# Substitutions in a nanobody directed at a DUF1667 domain-containing protein

A loop leucine, offering both a hydrophobic side chain and a backbone open to hydrogen bonding, marks the site considered here. It belongs to the target, a DUF1667 domain-containing protein from Spirochaetota, and the binder is a 118-residue nanobody. All structures and binding effects described here are predicted, not measured.

Target sequence: MSEMICITCPLGCHLSIQRISETEISVTGNRCSRGETYAKEELLFPKRVVTTTCRAVGLPAGAQAASLYAPRRVPVRTADAFPKEKIPELLKLAANLEVTLPVRRGEVLVRDALGTGIDLVATRTISCGEPS

Starting nanobody: EVQLVESGGGLVQPGGSLRLSCAASDYTSSYYYMGWYRQAPGKGREFVAAIYVGDVTTYADSVKGRFTISRDNSKNTVYLQMNSLRAEDTAVYYCAADRNYNRYDRYWGQGTQVTVSS

Numbering is sequential along each chain and follows no antibody scheme. Each mutant derives from the running best, initially the starting nanobody, and only predicted improvements are carried forward.

## 1. Y52Q/Y104V

Against the target, Y52Q/Y104V is predicted to make a worse binder. Binder Tyr52, in CDR2, lies against target Leu93 and Leu114 and hydrogen-bonds to the Leu114 backbone, while Tyr104, in CDR3, meets target Glu107. The mutant cannot be placed reliably, and losing either ring could be responsible.

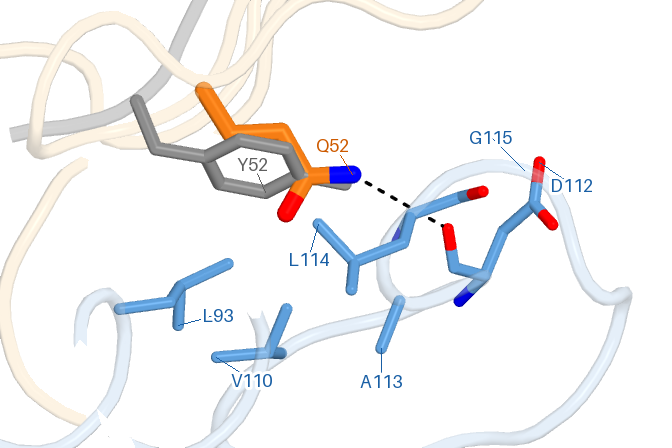
Y52Q, with the old side chain gray, the new one orange, and target residues including Leu93 and Leu114 blue. These views use one predicted model apiece and draw its polar contacts as dashes; the text follows the consensus of the predictions, so the two can differ.

## 2. Y52D

In models of the complex, Y52D binds far less favorably than the running best. No dependable pose emerges, but this substitution isolates position 52. A short, charged aspartate is presumably a poor replacement for a ring that covers target Leu93 and Leu114.

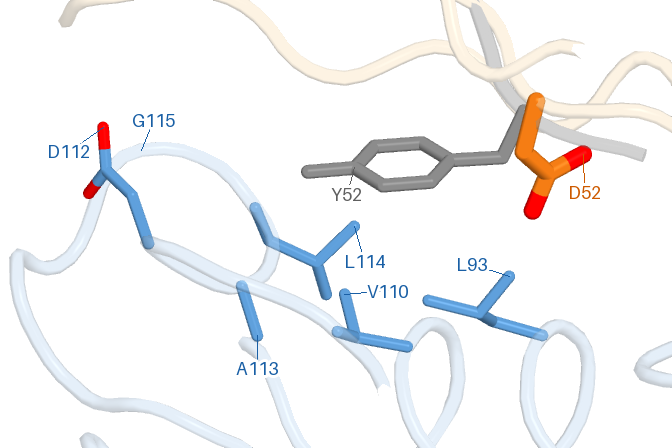
Y52D laid onto the earlier pose, near target Leu93, Asp112 and Leu114.

## 3. Y52P/V56L

The computed verdict on Y52P/V56L is a large loss. Binder Val56, also in CDR2, normally rests against Glu89, Lys92 and Leu93 of a target helix. The new arrangement is uncertain: proline removes the tyrosine's ring and hydroxyl and may distort the loop, while leucine may crowd the helix.

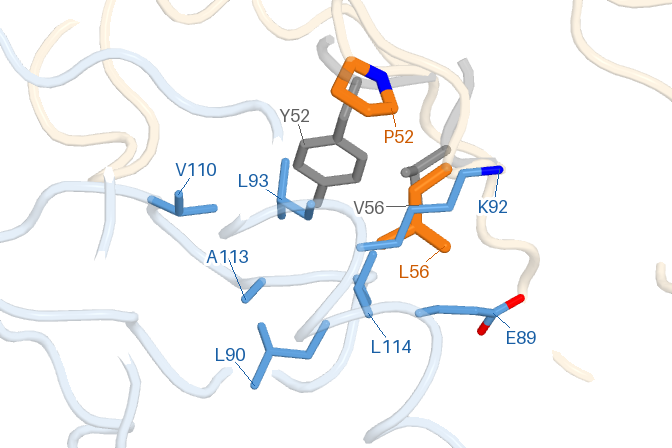
Y52P/V56L superposed on the earlier pose, with target Glu89, Lys92, Leu93 and Leu114.

## 4. Y32N/Y52S

Y32N/Y52S amounts to a major predicted setback. Binder Tyr32, in CDR1, contacts target Leu97 and Val110 and hydrogen-bonds to the Leu109 backbone. Small polar residues probably cannot cover the nonpolar surface beneath the two tyrosines, although the mutant has no trustworthy pose to confirm this.

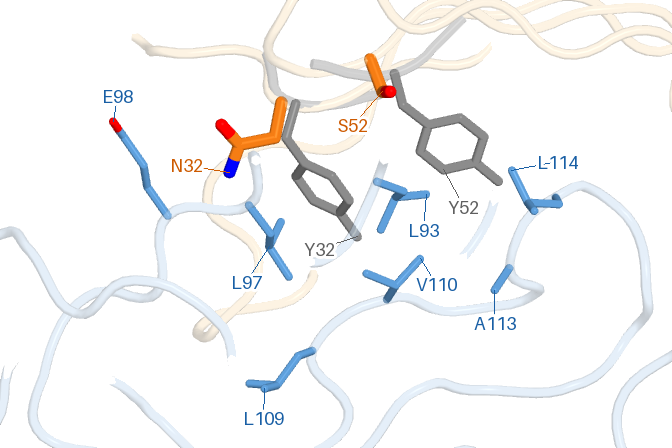
Y32N/Y52S beside target Leu93, Leu97, Val110 and Leu114.

## 5. Y32H/T57G

Following Y32H/T57G, the nanobody is expected to bind less tightly. Histidine keeps a ring at position 32, but a smaller, more polar one that may suit target Leu97 and Val110 less well. Binder Thr57 only grazes target Glu89, yet glycine could loosen CDR2. The new contacts are unresolved.

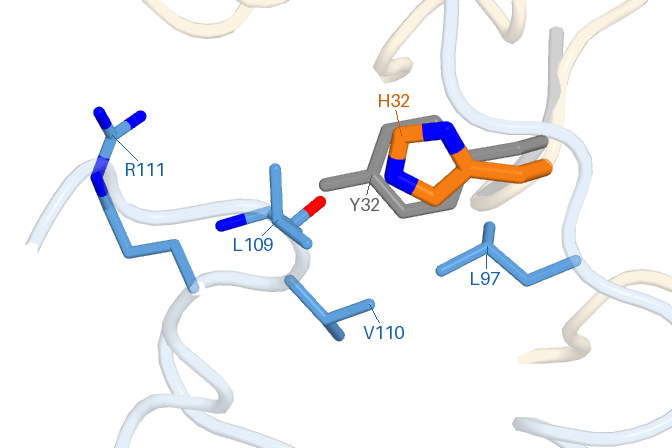
Y32H with target Leu97, Leu109, Val110 and Arg111.

## 6. Y52K

Modelled with the target, Y52K appears to be a much weaker binder. Its placement is uncertain. Since lysine and aspartate both fare badly here, the likely problem is the exchange of an aromatic ring for a charge of either sign beside the target's leucines.

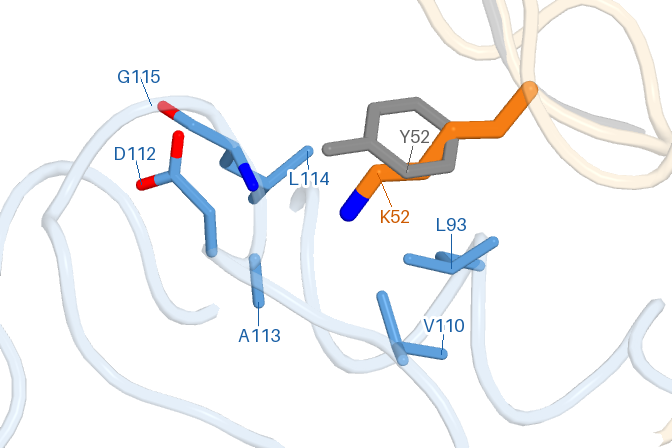
Y52K laid onto the earlier pose, near target Leu93, Asp112 and Leu114.

## 7. V56D

V56D makes for a far worse binder in the prediction. Although target Lys92 could in principle pair with aspartate, no convincing complex results. The carboxylate may be repelled by target Glu89, and it lacks the nonpolar surface that valine presents to target Leu93.

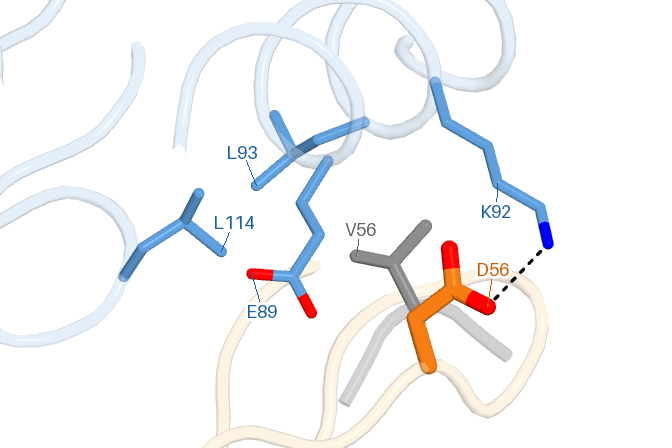
V56D among target Glu89, Lys92, Leu93 and Leu114.

## 8. Y52F/R103D

The modelled Y52F/R103D mutant binds much less favorably than the running best. Binder Arg103, in CDR3, forms a salt bridge with target Glu107, hydrogen-bonds to the Thr100 and Pro102 backbones, and leans on Leu109. Aspartate reverses that charge, while phenylalanine removes the hydroxyl of Tyr52. With two substitutions and no reliable pose, the value of the hydroxyl alone remains unknown.

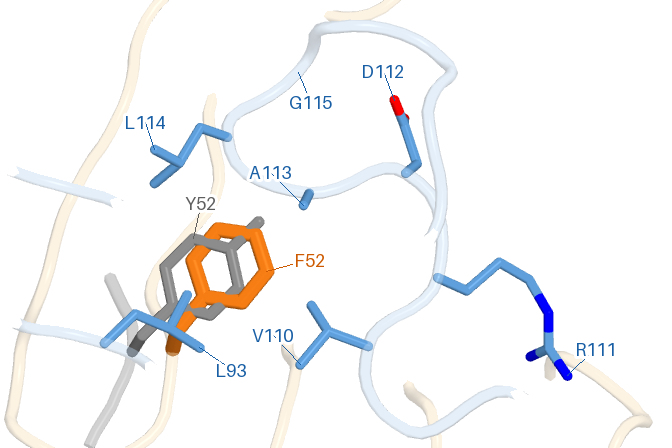
Y52F near target Leu93, Val110 and Leu114.

## 9. R103M/R106A

For R103M/R106A, the predicted verdict is a loss. Methionine can mimic the aliphatic stem of binder Arg103 but not its polar interactions, and binder Arg106 only brushes target Arg111. The earlier contacts point toward position 103, but the mutant's geometry is unsettled and neither substitution is isolated.

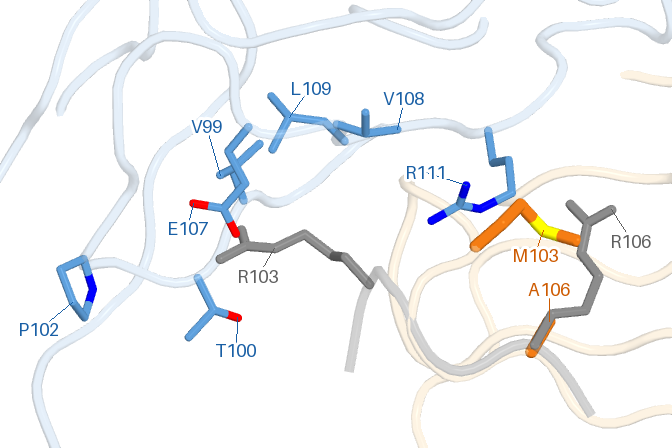
R103M/R106A superposed on the earlier pose, with target Thr100, Glu107, Leu109 and Arg111.

## 10. D98E

D98E is a predicted improvement. Binder Asp98, in CDR3, has no persistent contact with the target, whereas glutamate forms a salt bridge with target Arg111. The charge is unchanged, so the extra methylene group probably supplies the necessary reach. This mutant becomes the running best.

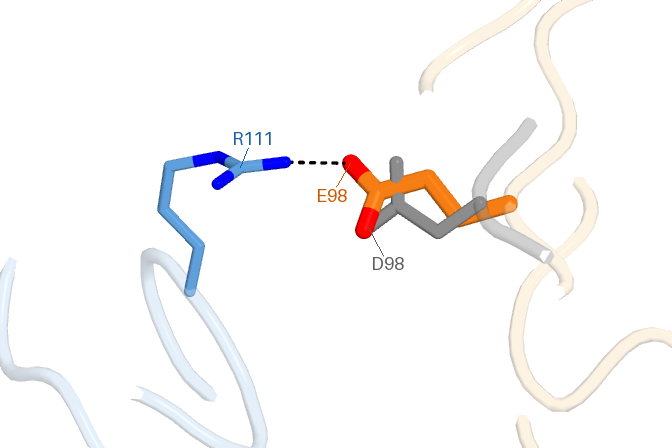
D98E with target Arg111.

## 11. V53F/E98W

After V53F/E98W, binding is expected to be far weaker. Tryptophan cannot keep the salt bridge to target Arg111, and phenylalanine may be too bulky where binder Val53, in CDR2, meets Asn96 of the target helix. No credible pose is available to distinguish these explanations.

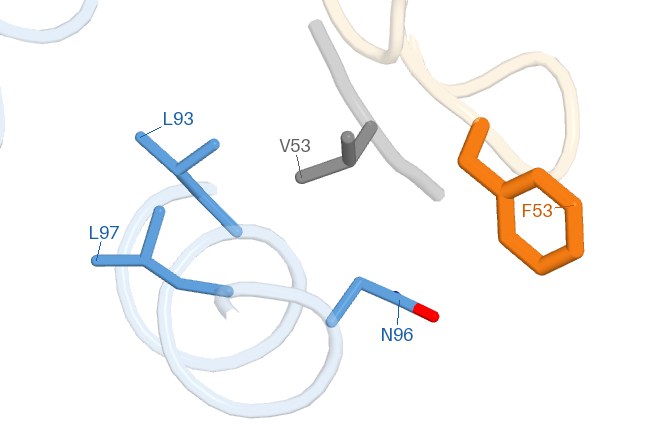
V53F beside target Leu93, Asn96 and Leu97.

## 12. T28I/T58L

In the modelled complex, T28I/T58L seems a stronger binder. Binder Thr58, in CDR2, touches target Leu114 and hydrogen-bonds to its backbone. Leucine gives up that bond but keeps the packing, perhaps with a better hydrophobic match. Position 28, in CDR1, makes no lasting contact before or after, though an indirect contribution is possible. Both substitutions are carried forward.

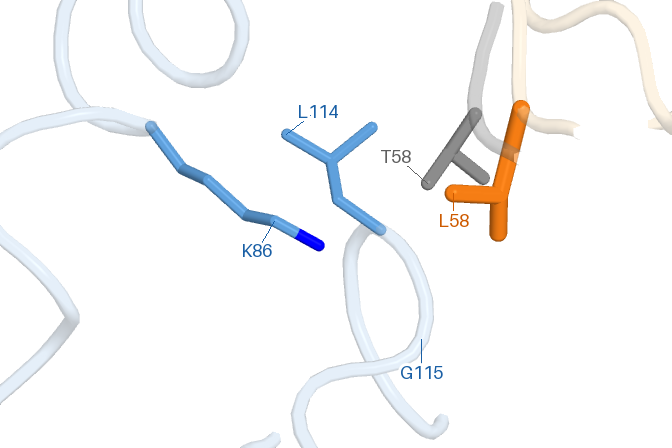
T58L with target Lys86, Leu114 and Gly115.

## 13. R99S/Y104L

R99S/Y104L is predicted to make a better binder. In the running best, Tyr104 no longer contacts the target steadily, whereas Leu104 settles against target Val108 and Arg111. Binder Tyr32 also gains a hydrogen bond to the Arg111 backbone. The new packing plausibly helps, but R99S may share the credit, even though neither residue at 99 holds a contact. Both substitutions join the running best.

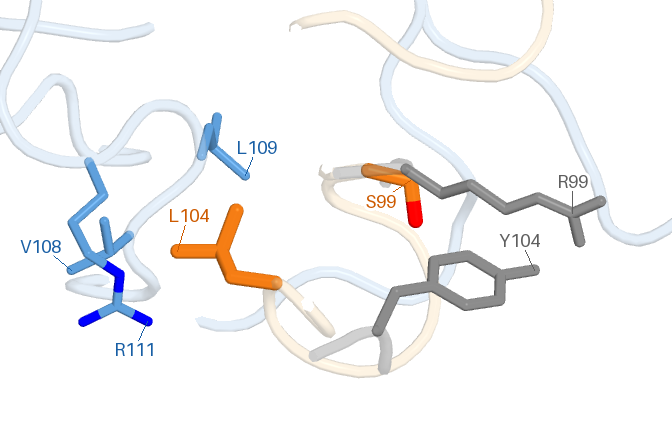
R99S/Y104L, with the old binder laid onto the new pose, near target Val108, Leu109 and Arg111.

## 14. Y101S

In the models, Y101S binds about as favorably as the running best. Binder Tyr101, in CDR3, rests on target Thr100, which serine scarcely reaches. That contact therefore seems to contribute little. The running best keeps its tyrosine.

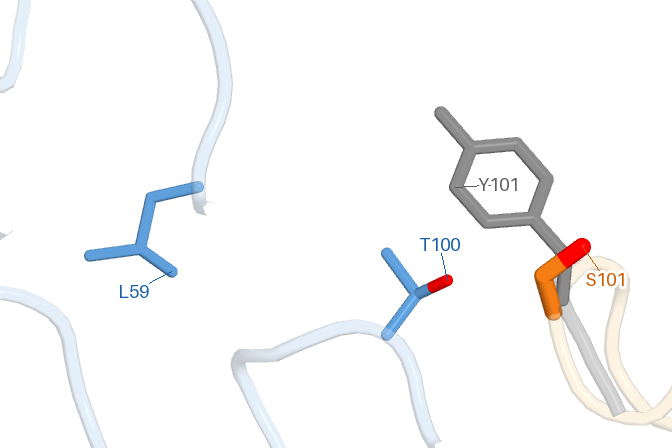
Y101S with target Leu59 and Thr100.

## 15. L58T/E98D

The computed verdict on L58T/E98D, which restores two starting residues, is a large loss. Binder Thr58 still contacts target Leu114, but Asp98 only skims target Arg111. The salt bridge disappears, as does the hydrogen bond from binder Tyr32 to the Arg111 backbone. This agrees with the reach argument for glutamate, although position 58 may also contribute.

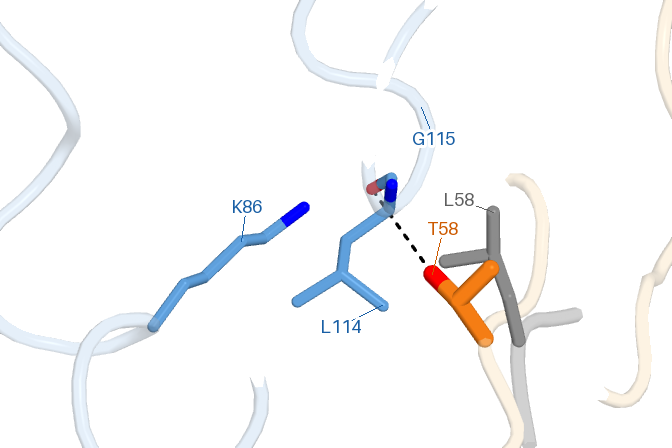
L58T with target Lys86, Leu114 and Gly115.

## 16. Y52P/Y101K

Y52P/Y101K is a severe predicted setback. It replaces the tyrosines that meet target Leu93, Leu114 and Thr100, and leaves no well-defined pose. Earlier mutants make position 52 the likelier cause, but tolerance of serine at 101 does not establish tolerance of lysine.

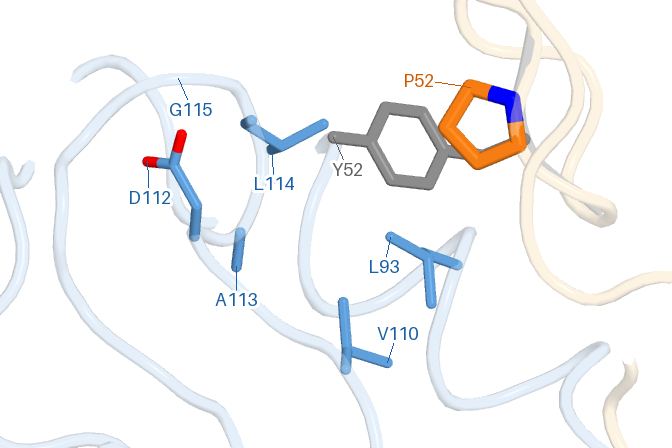
Y52P laid onto the earlier pose, near target Leu93, Val110 and Leu114.

## What the predictions favor

The overall best design is mutant 13, which carries T28I/T58L/D98E/R99S/Y104L. It is predicted to bind far better than the starting nanobody, and its interface is modelled with moderate confidence.

Final sequence: EVQLVESGGGLVQPGGSLRLSCAASDYISSYYYMGWYRQAPGKGREFVAAIYVGDVTLYADSVKGRFTISRDNSKNTVYLQMNSLRAEDTAVYYCAAESNYNRLDRYWGQGTQVTVSS

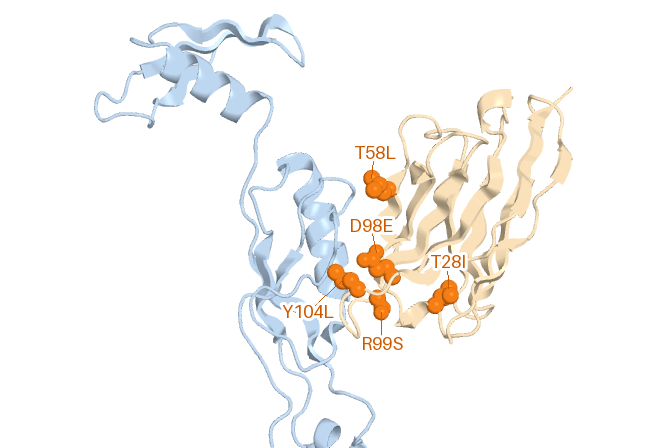
The final complex, with the target pale blue, the binder pale orange, and side chains that differ from the start as orange spheres.

The predictions favor a binder that covers the target's hydrophobic residues and hydrogen-bonds to the adjoining backbone. Binder Tyr52 does both around target Leu93 and Leu114, and Tyr32 plays a similar part near Leu97 and Val110, although it is changed only alongside other residues. Aliphatic side chains complete the surface: Val53 and Val56 along the target helix, Leu58 on target Leu114, and Leu104 on target Val108 and Arg111. At binder position 98, the preference is for glutamate, apparently long enough to pair with Arg111, while position 101 tolerates serine.

The clearest things to avoid are a charge at binder position 52 and aspartate at 56. Paired substitutions also caution, less directly, against smaller polar residues at 32, proline at 52, bulky aromatics at 53 or 98, and the removal of Arg103, whose role is seen only in the earlier interface.